Interviewer: The target is a transcriptional regulatory protein from Trebouxiophyceae, or possibly one domain of it: MLRTTIHNSRQILRGSPIVMVQAPMRQVRQFRMTETIQMGRRSAKIAGRKGKADAQKAKLYGKIGKLIAQAVRAGGADPIANSRLRDVLQQATVAQLPKDIIDRNMKKADDKNSADFSEMVYEAYGPGGTGFIIEALTDNVNRTAAEVRSAVTKGGGKMADAGSVLFNFTRTGLVMVDPEADEDAALEAALEAALDAGASDMVPAKDDEGVLEGYKVLTSLEEFAAVSTNLAEQKLKLNMEASGLVYMPLADVQVSDDDFAANEGMLERLLAVDDVDAVYTNFQ

The starting design is a 64-residue minibinder: MMTFEEVLDEYRRTVRRIRRMKRVIKRIKKRGGYNNLAFYAKQELRDLQRKREELEIMLERLAA

Structure prediction before any mutation:
Amino acid sequence: MLRTTIHNSRQILRGSPIVMVQAPMRQVRQFRMTETIQMGRRSAKIAGRKGKADAQKAKLYGKIGKLIAQAVRAGGADPIANSRLRDVLQQATVAQLPKDIIDRNMKKADDKNSADFSEMVYEAYGPGGTGFIIEALTDNVNRTAAEVRSAVTKGGGKMADAGSVLFNFTRTGLVMVDPEADEDAALEAALEAALDAGASDMVPAKDDEGVLEGYKVLTSLEEFAAVSTNLAEQKLKLNMEASGLVYMPLADVQVSDDDFAANEGMLERLLAVDDVDAVYTNFQ
Amino acid sequence: MMTFEEVLDEYRRTVRRIRRMKRVIKRIKKRGGYNNLAFYAKQELRDLQRKREELEIMLERLAA
């Protein structure tokens, strides 16, 4: 017998023995057991602050601009002939990058004075045994490494060996979809859009108080730009400041309130480094 | 208090949403690998089926 017996033993609903009492108007009672993949509440809180949201938008624009220039240098300015450029321009369109920024970065790649950028990933531990993944796009690897190390050390952390933190994270495309006012229609639209676009999965995102903030549409790295474009074409509202190619933690690390504040400080120091485009962490 | 026509309109909408969700669940099952999406789709289908049953009861009462 080669086929394993299929067991639906992973029913996670704790069945309430809600015996329906015979009454003229029975109230339908739902039990909901939610297994959601959520970004850490504290990490989302930092990203959601007004000043930090503006800084994240500037980081996103800077990152995409650098990628445009890099793609043009590598394969030329014709998106028909240069698939790397085509993919980055699609990301720029979804992020609503202003055309003048796109044009400046394409022109910058033709400038003999333009610098070559290297993509770097650094790993660090934070206070309380937390993990940090730091993405940088730099024209001077030695300078950036020194600046990242300084930010980590001043933040109370320690640089990690390559691969030691990365195994606790998964590289994923994340599209954040804002909810519609009519929650029922928004869920069905998001479910179908995720399927149509070829997303890997989708989960609701809720704040600390359980209020729906939107939907996390998960994608492969290759399909992120296409899924983002599909969702935008369906007139779903996207939060591109919270979207991108991310490292999602496999599990969060719980820390004391003092260590939480220390990890927030380390995160802020790392994001202040000019060449650092993104920081991912599992502290909670 | 809803009128018969308002309940009937909501009933018809609910039946259409049930059909849509059944198609969504079939597509998820064919592709596989959508664990969270499948969970939420099935939960929504159960909620819609309950709503349909409630609306059927209301229609019977308003028709009497």
């Amino acid at each position: 017998m080669l086929r394993t017996t299929i067991h639906n033993s992973r029913q996670i609903l704790r069945g309430s023995p809600i015996v329906m009492v015979q009454a003229p108007m029975r109230q339908v009672r739902q039990f909901r057991m939610t297994e959601t993949i959520q970004m850490g509440r504290r990490s989302a809180k930092i990203a959601g602050r007004k000043g930090k949201a503006d800084a994240q938008k500037a980081k996103l624009y800077g990152k995409i601009g650098k990628l445009i220039a890099q793609a043009v240098r590598a394969g030329g300015a014709d998106p028909i002939a240069n698939s790397r450029l085509r993919d980055v321009l699609q990301q720029a369109t979804v992020a609503q990058l202003p055309k003048d920024i796109i044009d400046r970065n394409m022109k910058k790649a033709d400038d003999k004075n333009s610098a070559d950028f290297s993509e770097m990933v650094y790993e660090a531990y934070g206070p309380g045994g937390t993990g940090f993944i730091i993405e940088a796009l730099t024209d001077n690897v030695n300078r950036t490494a020194a600046e990242v190390r300084s930010a980590v050390t001043k933040g109370g952390g320690k640089m990690a060996d390559a691969g030691s933190v990365l195994f606790n994270f998964t590289r994923t495309g994340l599209v954040m979809v804002d909810p519609e006012a009519d929650e029922d229609a928004a869920l069905e639209a998001a479910l179908e859009a995720a399927l149509d676009a070829g997303a890997s999965d989708m989960v609701p995102a809720k704040d600390d108080e359980g209020v729906l903030e939107g939907y996390k549409v998960l994608t492969s790295l290759e399909e992120f730009a296409a899924v983002s474009t599909n969702l935008a074409e369906q007139k779903l509202k996207l939060n591109m400041e919270a979207s991108g190619l991310v490292y999602m933690p496999l599990a969060d690390v719980q820390v004391s309130d003092d260590d939480f504040a220390a990890n927030e400080g380390m995160l802020e120091r790392l994001l202040a480094v000019d060449d650092v485009d993104a920081v991912y962490t599992n502290f909670q | 208090m809803m009128t018969f026509e308002e309940v009937l309109d909501e009933y018809r909408r609910t039946v259409r949403r049930i059909r849509r969700m059944k198609r969504v669940i079939k597509r998820i099952k064919k592709r596989g690998g959508y664990n969270n999406l499948a969970f939420y789709a099935k939960q929504e289908l159960r909620d819609l089926q309950r709503k349909r049953e409630e609306l059927e009861i209301m229609l019977e009462r308003l028709a009497a």

How does it sit?

Designer: Its first helix lines up arginines opposite the target's acidic Asp182, Asp184, Glu188, Glu192 and Asp196. Its loop and second helix cover target Leu191, Leu195 and the stretch from Ala199 to Pro204. Every structure and every gain, loss or neutral result here is computed, not measured.

Interviewer: The first design changes Tyr34 to Leu and Glu44 to His. Tyr34, in the loop, touches target Leu195, Ala199 and Ser200, bonding to the Ala199 backbone. Glu44, in the second helix, touches target Leu187 near Asp184 and Glu188. Is binding affected?

Designer: It seems so: predicted binding improves, making this the working design. Leu34 keeps only Ser200, while His44 rests against Asp184, Leu187 and Glu188 and hydrogen-bonds to Glu188. Removing an acid from among acids plausibly helps, though neither edit is isolated.

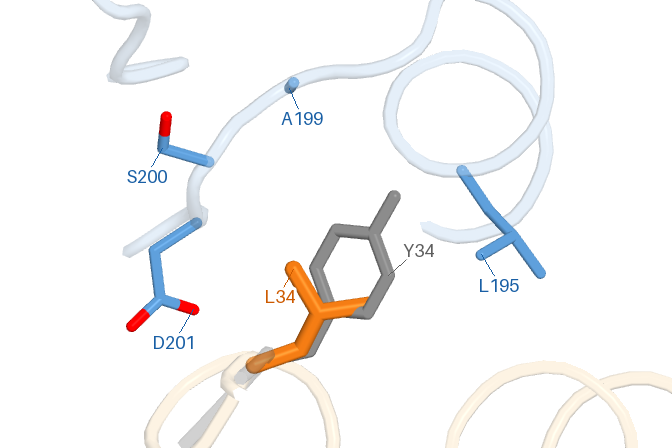
Tyr34 to Leu near target Leu195, Ala199, Ser200 and Asp201, with the old side chain gray, the new orange and the target's residues blue. Each close-up shows one of several predicted models, with close polar atoms joined by dashes; the text follows the consensus of the predictions, so the two can differ.

Interviewer: Next come Leu34 to Ile and Leu37 to Ile. Leu37, in the second helix, touches target Leu191 and bonds through its backbone to Asp201. How well does this bind?

Designer: Probably less well. Ile37 adds contact with target Asp201 and Met202, but Ile34 has no steady partner, and binder Arg31 loses a backbone bond to the target. Isoleucine branches near the backbone, which may fit poorly at either position.

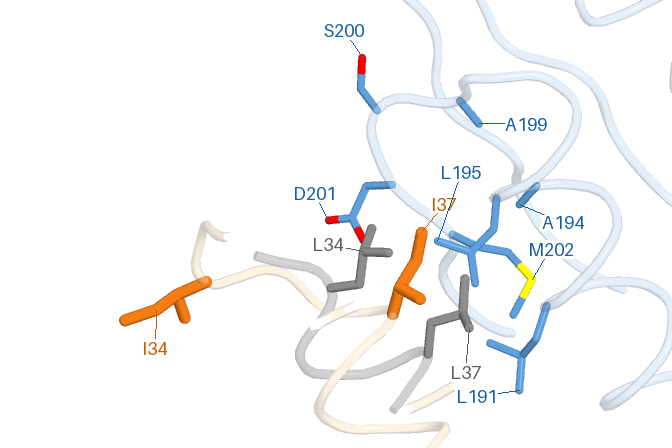
Leu37 to Ile and Leu34 to Ile, with target Leu191, Leu195, Ser200 and Asp201.

Interviewer: Take Arg17 to Asn, Arg27 to Lys, Leu37 to Arg and Leu48 to Arg. Arg17 pairs with target Glu188, Arg27 with Glu192 and Asp196, and Leu48 grazes Glu188. Worth pursuing?

Designer: No, it is predicted to bind far worse, with no reliable placement on the target. A charge at 37, facing greasy target Leu191, is one suspect among the four.

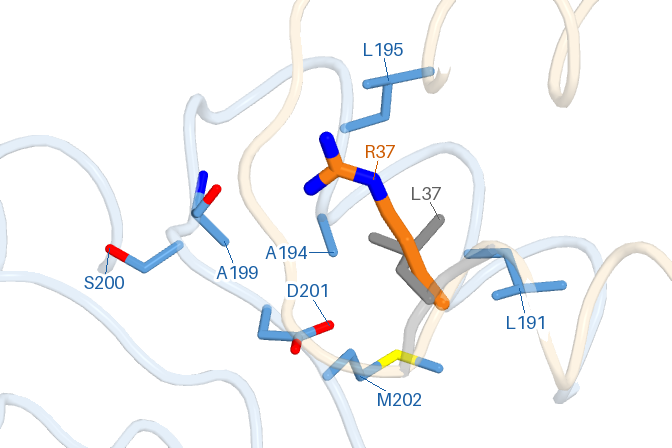
Leu37 to Arg laid onto the earlier pose, near target Leu191, Leu195 and Met202.

Interviewer: What verdict would you give Asn35 to Pro with Tyr40 to Met? In the second helix, Asn35 brushes target Asp201, and Tyr40 lies on Val203 and Pro204.

Designer: Favourable; predicted binding goes up, and both edits carry forward. Met40 keeps those neighbours and adds target Met202 and Tyr215, so a flexible chain may fit better than a ring. Pro35 still only brushes Asp201, but could help by stiffening the start of the helix.

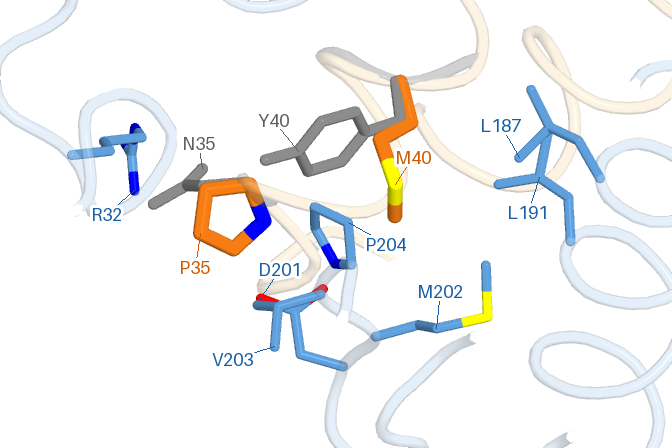
Tyr40 to Met and Asn35 to Pro, with target Asp201, Met202, Val203 and Pro204.

Interviewer: Now Arg27 to Lys, Arg31 to Ile, Phe39 to Asn and Glu54 to Ala. Arg27 touches target Leu195 and pairs with Asp196. Arg31 meets Gly198 and bonds to the Ala199 backbone. The others lack steady contacts. What happens to the bound state?

Designer: It is strongly destabilised in the model. Lys27 keeps the salt bridge but leaves Leu195, which Ile31 only skims. Isoleucine cannot replace arginine's side-chain hydrogen bond, and binder Arg20, Met21 and Asn36 also lose contacts, suggesting a general loosening.

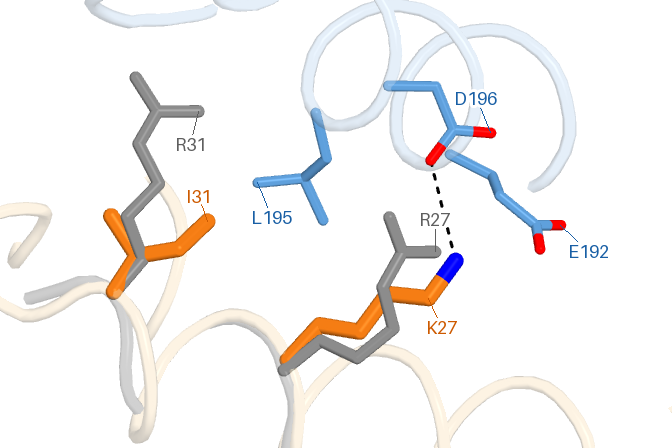
Arg27 to Lys and Arg31 to Ile, with target Glu192, Leu195 and Asp196.

Interviewer: Consider Arg17 to Glu, Arg31 to Tyr, Phe39 to Tyr and Arg61 to His. Arg17 now bridges target Asp182 and Glu188, Arg31 holds Ala199, and the others have no lasting partner. Does binding change?

Designer: Apparently: predicted binding weakens sharply, and no trustworthy pose emerges. Glu17 would face acids and probably be repelled, though losing Arg31 could matter too.

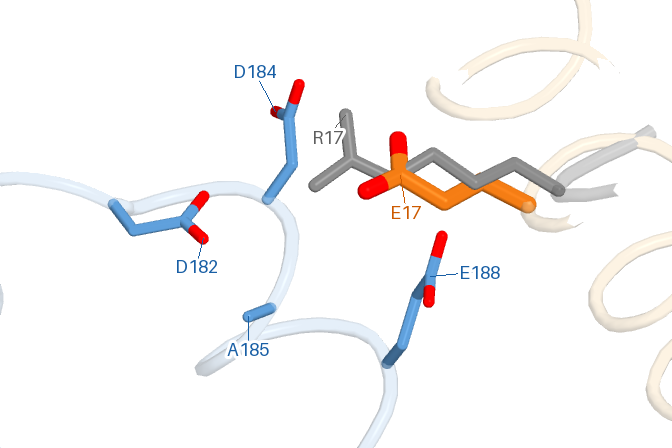
Arg17 to Glu near target Asp182, Asp184 and Glu188.

Interviewer: How does it bind after Met21 to Trp, Ile28 to Tyr, Leu34 to Tyr and Phe39 to Leu? Met21 touches target Glu188 and Leu191, Ile28 touches Leu195, Leu34 touches Ser200, and Phe39 has no steady contact.

Designer: Probably much less well. Trp21 adds target Glu192, Tyr28 stays on Leu195, and Tyr34 bonds to Glu223, but the binder sits differently. The bulky rings may force it out of its earlier fit.

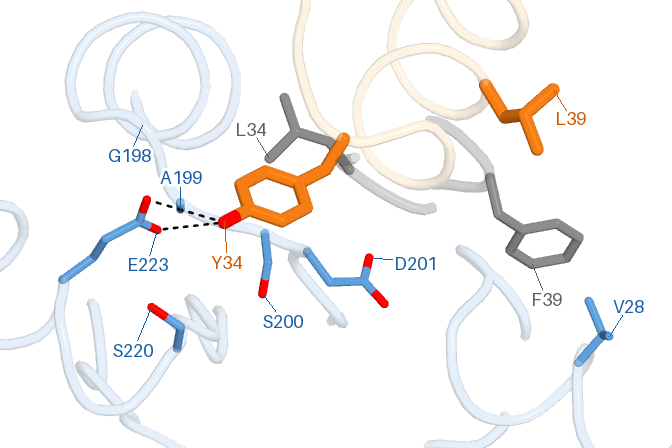
Leu34 to Tyr and Phe39 to Leu, with target Ala199, Ser200 and Glu223.

Interviewer: Is Lys22 to Gln with Lys51 to Asp worth pursuing? Neither lysine steadily touches the target.

Designer: Not for binding; the prediction is about unchanged, so the working design stays. Neither replacement engages the target, which probably explains the tolerance.

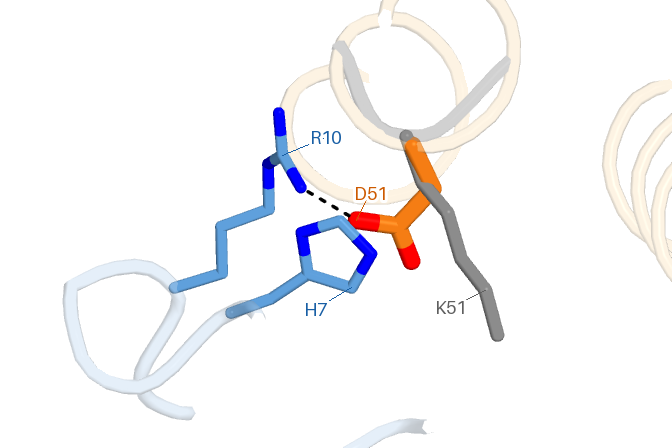
Lys51 to Asp, with target His7 and Arg10.

Interviewer: Your verdict on Arg17 to Gln, Met21 to Arg, Glu56 to Met and Glu60 to Gly? Arg17 pairs with target Asp182 and Glu188, Met21 touches Glu188 and Leu191, and the glutamates have no steady contacts.

Designer: Very unfavourable; predicted binding drops and the placement becomes uncertain. Arg21 would put charge beside Leu191, and glycine can weaken a helix, but the causes can't be separated.

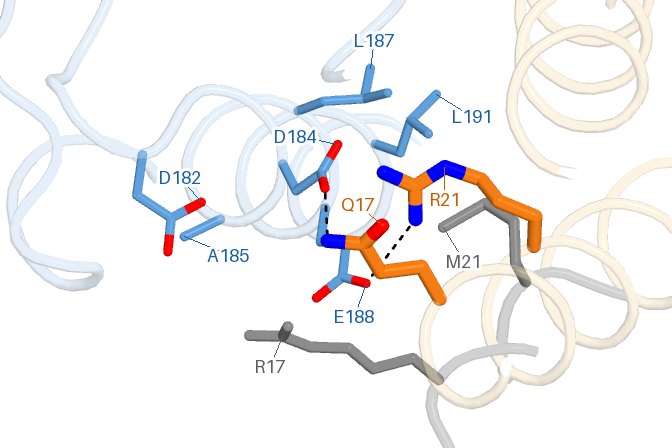
Arg17 to Gln and Met21 to Arg, with target Asp182, Glu188 and Leu191.

Interviewer: Then Arg17 to Ser, Leu37 to Met, Glu54 to Asp and Glu56 to Asp. Arg17 has those same salt bridges, Leu37 touches target Leu191 and Met202, and the glutamates sit clear. How does the bound state respond?

Designer: It is predicted to be stabilised, and this becomes the working design. Ser17 hydrogen-bonds to Glu188, so arginine is not essential there. Met37 keeps the backbone bond to target Asp201 and spreads onto Ala194 and Leu195, while the aspartates stay clear. Fuller coverage of this greasy patch is a likely, though not isolated, cause.

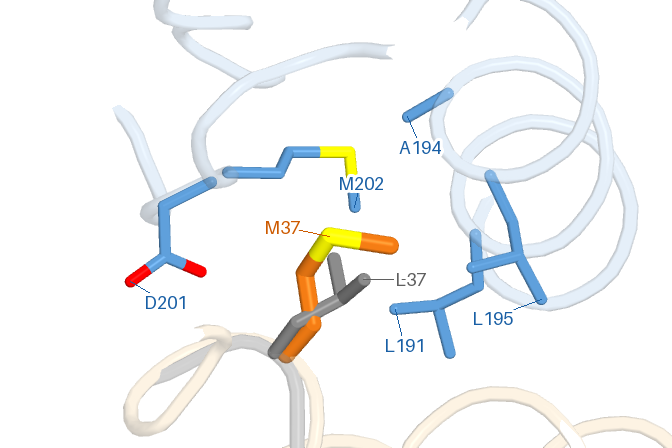
Leu37 to Met, with target Leu191, Ala194, Leu195, Asp201 and Met202.

Interviewer: Do Leu34 to Phe and His44 to Phe affect binding? Leu34 rests on target Ser200, and His44 bonds to Glu188.

Designer: They seem to: predicted binding weakens. Both rings keep the old neighbours, but Phe44 cannot make that hydrogen bond, and binder Arg27 loses target Glu192. The acidic surroundings of position 44 may prefer a polar ring.

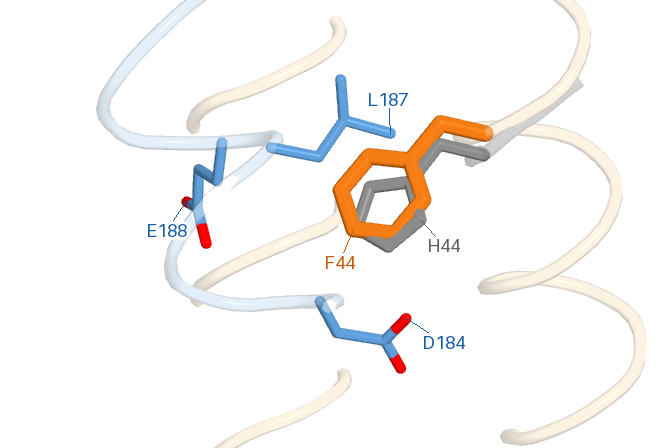
His44 to Phe, with target Asp184, Leu187 and Glu188.

Interviewer: After Asp47 to Glu and Asp56 to Glu, neither at a steady contact, how well does it bind?

Designer: Probably about as well, and the edits aren't kept. Both preserve the charge and stay off the target, so little change makes sense.

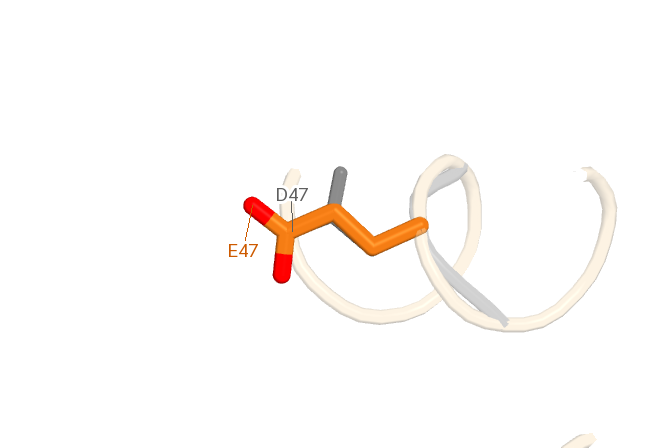
Asp47 to Glu, with no target residue close enough to draw.

Interviewer: Is Leu34 to Gln with Met37 to Ile worth pursuing? Leu34 touches target Ser200, and Met37 spans Leu191, Ala194, Leu195, Asp201 and Met202.

Designer: No, it is expected to bind worse. Gln34 bonds to the backbone of target Ala199, while binder Arg31 loses its own bond there. Ile37 no longer reaches Ala194. The new bond may merely replace an old one while the packing thins.

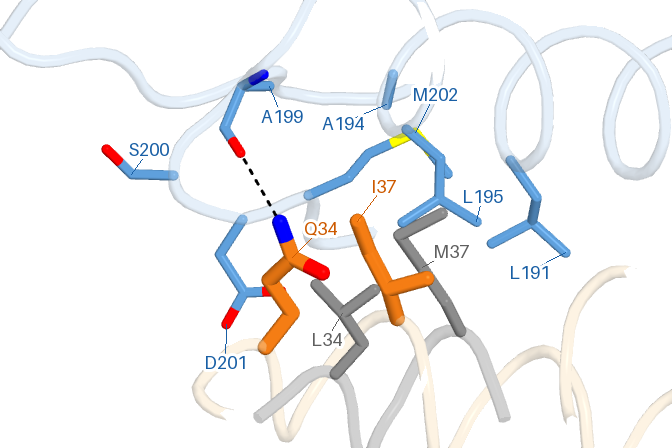
Met37 to Ile and Leu34 to Gln, with target Ala194, Ala199 and Ser200.

Interviewer: What verdict for Leu34 to Thr, Met40 to Leu, Arg50 to Gly and Lys51 to Gln? Leu34 touches target Ser200, and Met40 now touches Leu191, Met202 and Pro204. Lys51 grazes Asp184; Arg50 has no steady partner.

Designer: Strongly unfavourable; predicted binding falls and the binder adopts another pose. Thr34 bonds to target Asp201, Leu40 trades Leu191 for Leu187, and Gly50 and Gln51 make no steady contact. Altered packing or a helix softened by glycine could be responsible.

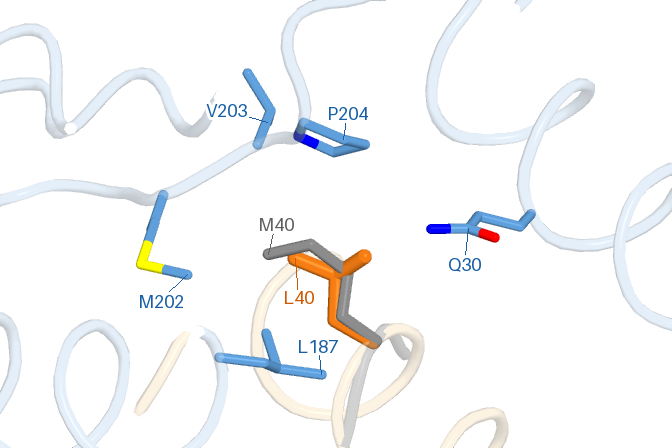
Met40 to Leu, with target Leu187, Met202, Val203 and Pro204.

Interviewer: Which design comes out best overall?

Designer: The one with Ser17, Leu34, Pro35, Met37, Met40, His44, Asp54 and Asp56. It is predicted to bind far better than the start, with a confidently modelled interface: MMTFEEVLDEYRRTVRSIRRMKRVIKRIKKRGGLPNMAFMAKQHLRDLQRKREDLDIMLERLAA

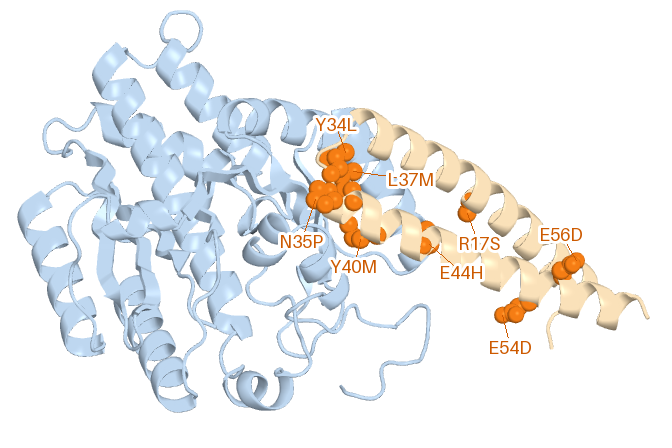
The whole final complex, target pale blue and binder pale orange, with side chains that differ from the start as orange spheres.

Interviewer: So what does this target want?

Designer: The predictions favour flexible, greasy side chains over its hydrophobic patch: methionines at binder positions 37 and 40 around target Leu191 and Met202, with Ile28 on Leu195 and Leu34 on Ser200. Binder Asn36, Met37 and Arg31 hydrogen-bond to target Asp201 or Ala199. The target's acidic helix suits binder Arg20 and Arg27 for salt bridges, and hydrogen-bonding Ser17 and His44 beside Glu188.

They disfavour acids facing that helix, charges at 21 or 37, isoleucine at 37, losing Arg31, and bulky rings at 21, 28 or 34. These edits all came in combinations, so each warning is an inference.